# Editing an antibody against a plant cupin domain

Our target was the (S)-ureidoglycine aminohydrolase cupin domain-containing protein from Mesangiospermae.

Target sequence: MFVWGCSPGKYQLKFDAQETCYLLRGKVKVYRKNSSEMISEFGAGDLVILPEGLSCTWDVSVAVDKHYKFESSSSS

Starting antibody Fv, with VH and VL each numbered sequentially: VH: QVQLVQSGAEVKKPGASVKVSCKASGYTFTDYGINWMRQAPGQGLEWMGWIGSKSGDTTYADKFQGRVTFTLDTSISTAYMELSRLRSDDTAVYYCARQDDSGYGYFAYWGQGTLVTVSS VL: DVVMTQSPLSLPVTLGQPASISCRSSQSLVDPYGKNYLHWYLQKPGQSPQLLIYLASNRASGVPDRFSGSGSGTDFTLKISRVEAEDVGVYYCMQGLKEPYTFGQGTKLEIK

Every structure and binding effect here was computed, not measured.

## Round 1

First came VH G33Q + VL Y33M, which ranked better than the start and became our template. Glutamine rested against target N34, which glycine had only grazed. Methionine kept tyrosine's contacts with target F15, D16 and F70 but gave up A17. Either edit could have supplied the gain.

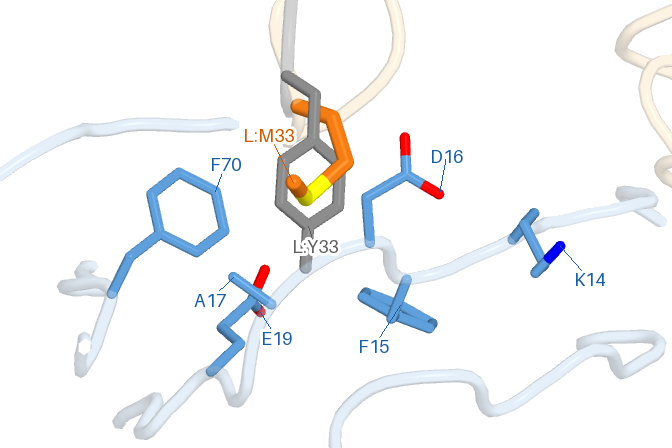
VL Y33M is shown with the old side chain gray, the new one orange, and target residues including F15, D16 and F70 blue. Each close-up shows one of several predicted models, with close polar atoms joined by dashes; the text counts only contacts that most of the models share.

## Round 2

With VH Y104N + VL M33I, predicted binding was weaker. The tyrosine had lain against target K14 and hydrogen-bonded to D16. No reliable pose emerged, so we could only guess that asparagine lacked the reach, or that branched isoleucine fitted poorly beside target F15 and F70.

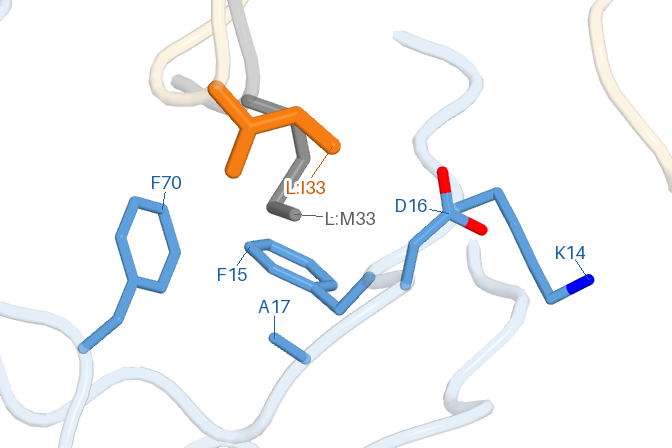
VL M33I appears beside target F15, D16 and F70.

## Round 3

VL P32H + K98G + E99D ranked far worse. Consider what was replaced: proline nestled against target W4, K66 and Y68, lysine bonded to S7 and P8, and glutamate bonded to K10 and Q12. The new geometry was uncertain, but disturbing two contact loops together was a plausible cause.

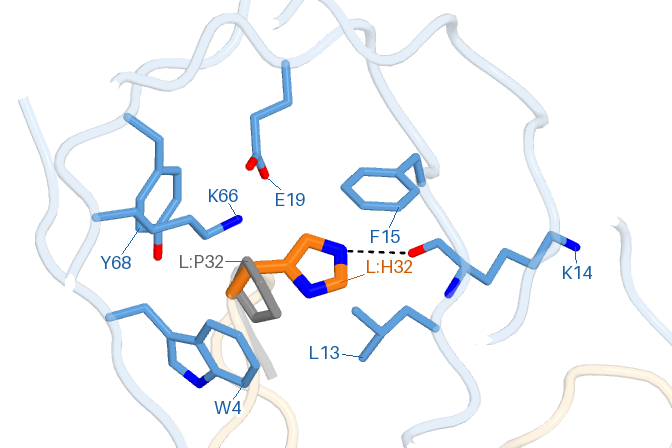
VL P32H is drawn with target W4, K66 and Y68.

## Round 4

Next, VH S102G + VL M33Y + VL K98V ranked lower. Without a dependable structure, the cause stayed open. Valine could not reproduce lysine's side-chain hydrogen bonds to target S7 and P8, and glycine may have loosened a backbone that had bonded to target K14.

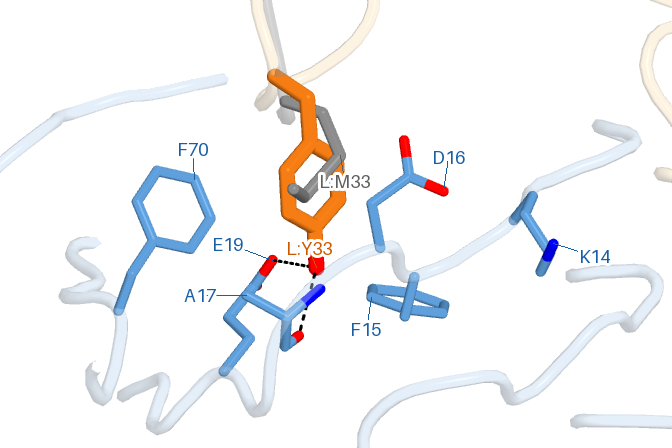
VL M33Y sits near target F15, A17 and F70.

## Round 5

VH S55R + VL D31K + VL P32N was predicted to bind far worse. The serine and aspartate had made only glancing contact, whereas proline lay against target W4 and Y68. Losing that ring or adding positive charge might have hurt, though the complex could not be modelled confidently.

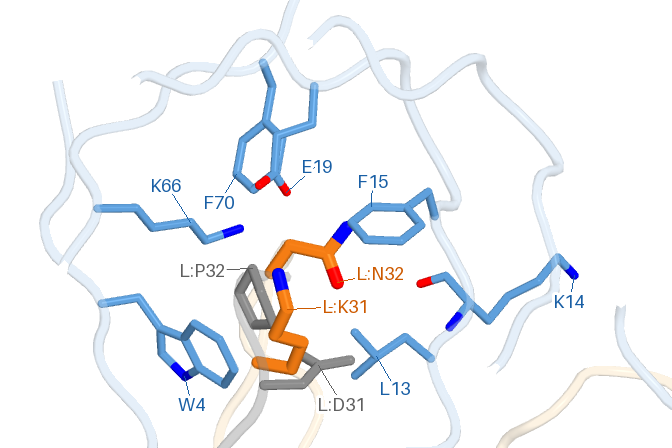
VL D31K + P32N appears with target W4, L13, K14 and F15.

## Round 6

VH Y104W + VL K35L + VL E99D ranked worse. Notice that the tyrosine and lysine had both held target D16, by a hydrogen bond and a salt bridge respectively. Removing the hydroxyl and the charge perhaps left it short of partners, but the new pose was too uncertain to tell.

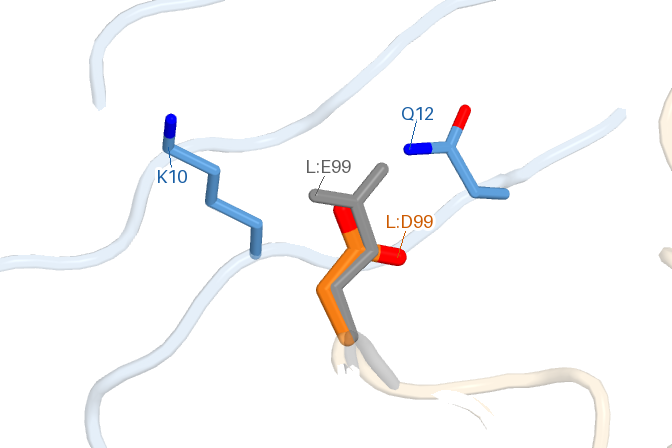
VL E99D is shown beside target K10 and Q12.

## Round 7

VH D31S + Q99D ranked higher and became the template. Where glutamine had merely brushed target K33, aspartate formed a salt bridge. Serine, like its predecessor, scarcely reached target N34, so the charge pair seemed the likelier contributor, although neither edit was tried alone.

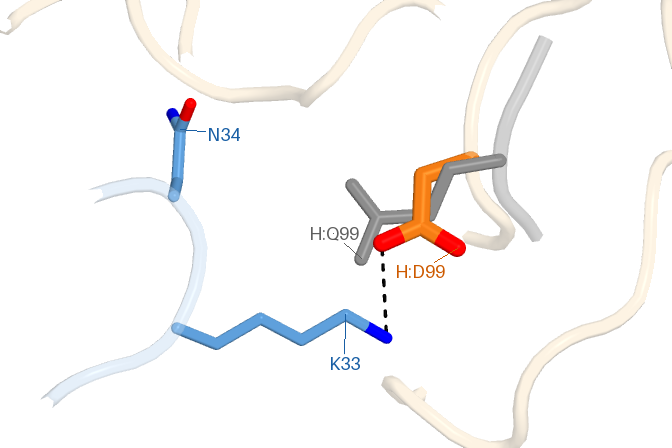
VH Q99D is drawn with target K33 and N34.

## Round 8

VL K35Y + Y37D + L97F left predicted binding about the same, and the template stayed. Tyrosine traded lysine's salt bridge with target D16 for a hydrogen bond and packing, while aspartate lost the bond to target K14. Phenylalanine spread across target W4, Y11 and L13 but lacked leucine's backbone pairing with Q12. Gains and losses may have cancelled.

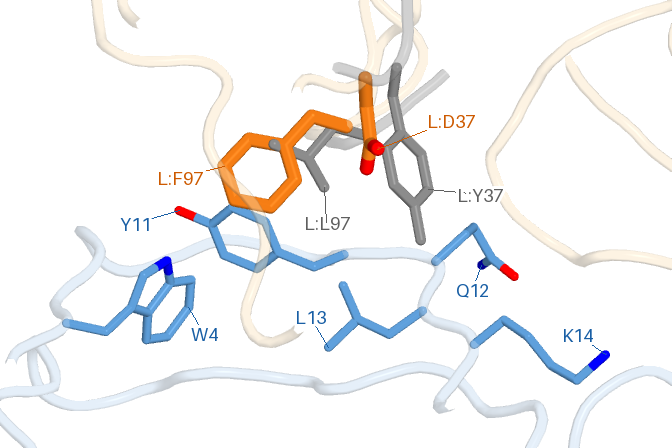
VL Y37D + L97F appears with target W4, Y11, L13 and K14.

## Round 9

Predicted binding was stronger with VH G105N + VL L97F + VL E99D, and all three were carried forward. Asparagine added hydrogen bonds to target K33 and the Q12 backbone, which glycine had lacked. This time phenylalanine reached target L13 while preserving the backbone pairing with Q12, and aspartate kept glutamate's contacts. Adding contacts around an intact pairing probably helped.

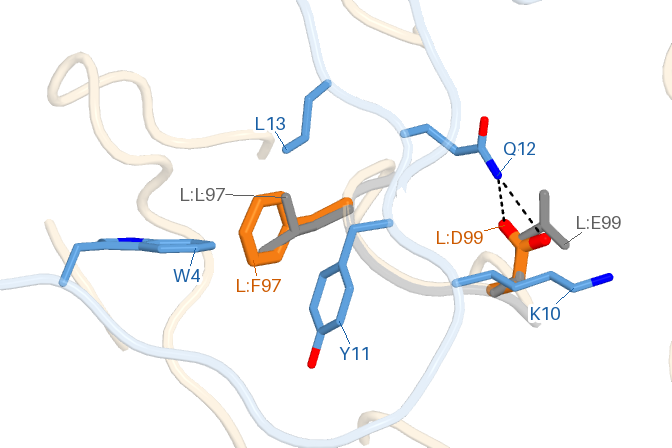
VL L97F + E99D lies along target K10, Y11, Q12 and L13.

## Round 10

VL Y37A + G96A + K98R ranked better, giving us a new template. Arginine exchanged lysine's hydrogen bond to target S7 for one to Y11. VL A37 lost tyrosine's bond to target K14, and VL A96 stayed peripheral. Elsewhere, VH G103 gained backbone bonds to target K33 and S55, so the benefit may have involved a broader resettling.

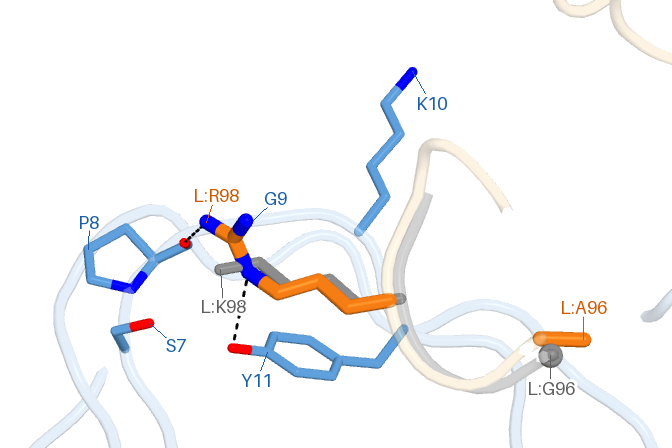
VL G96A + K98R is shown with target S7, P8 and Y11.

## Round 11

VL D31F + P32I + K35L ranked far lower. Phenylalanine gained packing against target L13 and F15, but isoleucine lost proline's contact with target W4 and its backbone bond to Y68. Leucine gave up the salt bridge to target D16. Extra hydrophobic surface apparently could not replace those specific interactions.

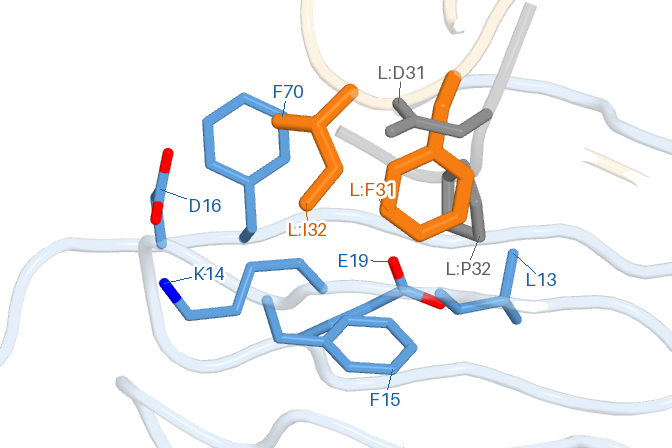
VL D31F + P32I appears near target L13, F15 and F70, with the old binder laid onto the new pose.

## Round 12

VH S55N + VH Y104D + VL M33N was predicted to bind worse. All three positions lost packing: the first against target S35, the second against K14 and D16, and the third against the F15 and F70 patch. VL N33 did bond to the target backbone, but presumably that was too little compensation.

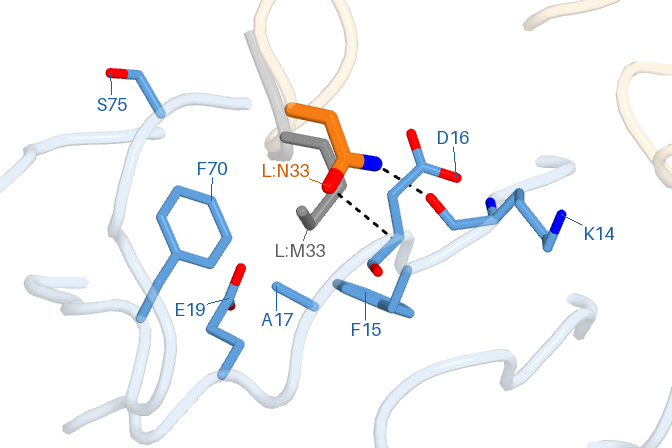
VL M33N is drawn with target K14, F15, D16 and F70.

## Round 13

For VH Y104R + VL P32G + VL D99S, predicted binding was far weaker. Arginine actually made a salt bridge with target D16. Glycine, however, surrendered proline's fit against target W4, L13 and F15, and serine lost the bonds to target K10 and Q12. Those losses likely outweighed one attractive charge pair.

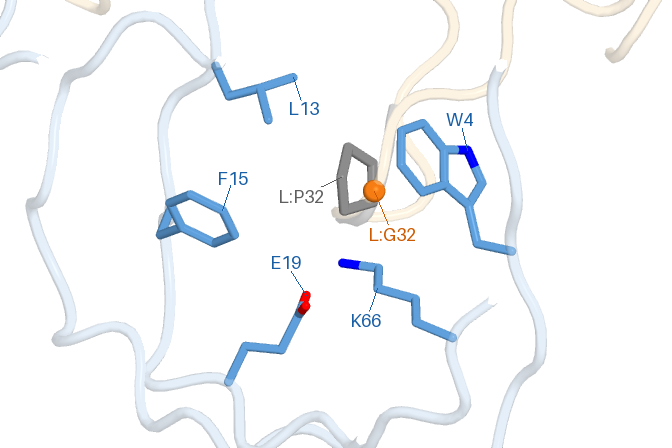
VL P32G sits beside target W4, L13 and F15.

## Round 14

VH Y32A + VL A96S + VL D99Y was predicted to bind better and became the template. The new tyrosine retained aspartate's hydrogen bonds to target K10 and Q12, and also leaned against Q12. The other two positions had little contact before or after. The ring was a plausible contributor, though VH contacts around target N34 shifted too.

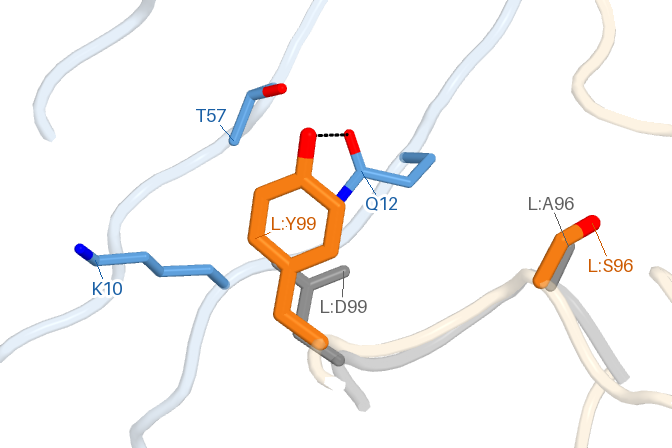
VL A96S + D99Y appears with target K10, Q12 and T57.

## Round 15

VH D57W + G103E ranked lower. Tryptophan still touched target S36 but lost aspartate's hydrogen bond there and its contact with S35. At VH 103, the backbone bond switched from target S55 to K33. Both positions may have been better served by their smaller residues.

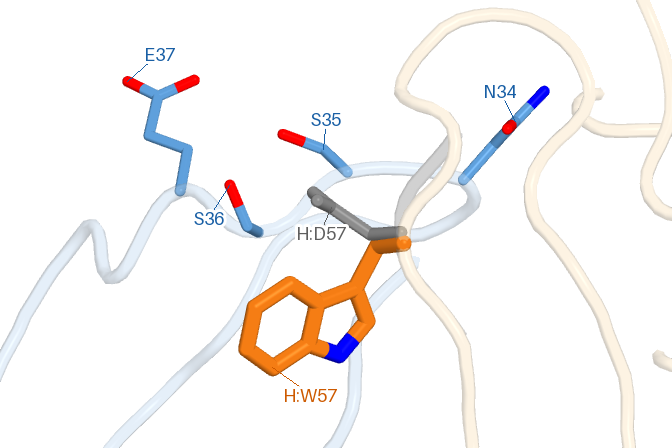
VH D57W is shown beside target N34, S35 and S36.

## What the predictions favored

The best design came from round 14. It ranked far better than the start, and its interface was modelled with confidence.

Final sequence: VH: QVQLVQSGAEVKKPGASVKVSCKASGYTFTSAQINWMRQAPGQGLEWMGWIGSKSGDTTYADKFQGRVTFTLDTSISTAYMELSRLRSDDTAVYYCARDDDSGYNYFAYWGQGTLVTVSS VL: DVVMTQSPLSLPVTLGQPASISCRSSQSLVDPMGKNALHWYLQKPGQSPQLLIYLASNRASGVPDRFSGSGSGTDFTLKISRVEAEDVGVYYCMQSFRYPYTFGQGTKLEIK

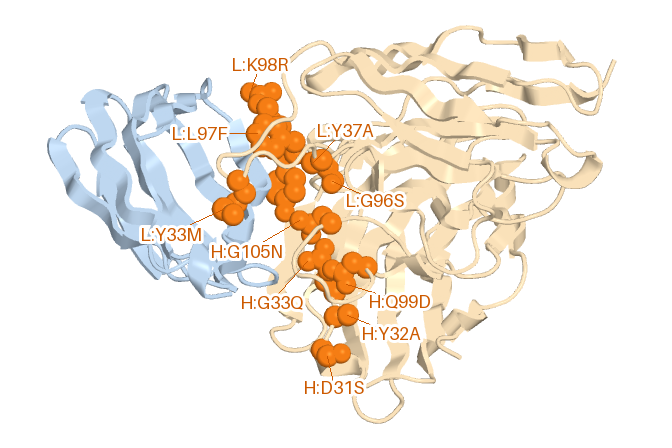
The final complex is shown with the target pale blue, the binder pale orange, and side chains differing from the start as orange spheres.

So what did this target want? Since edits always came in groups, our answers remained inferences. Along target K10 to Q12, the predictions favored backbone pairing supported by large side chains: aromatic VL F97 and Y99, with VL R98 against target Y11. The hydrophobic surface around target W4, F15 and F70 suited rigid VL P32 and flexible, nonpolar VL M33.

The heavy chain supplied complementary polar partners: acidic VH D99 and hydrogen-bonding VH N105 for target K33, VH Q33 for target N34, and VH Y104 for target K14 and D16.

And what was best avoided? Above all, replacing VL P32, which happened in every round that ranked far worse. Designs also ranked lower whenever they replaced VH Y104, put leucine at VL 35, or enlarged VH 57 and 103 together.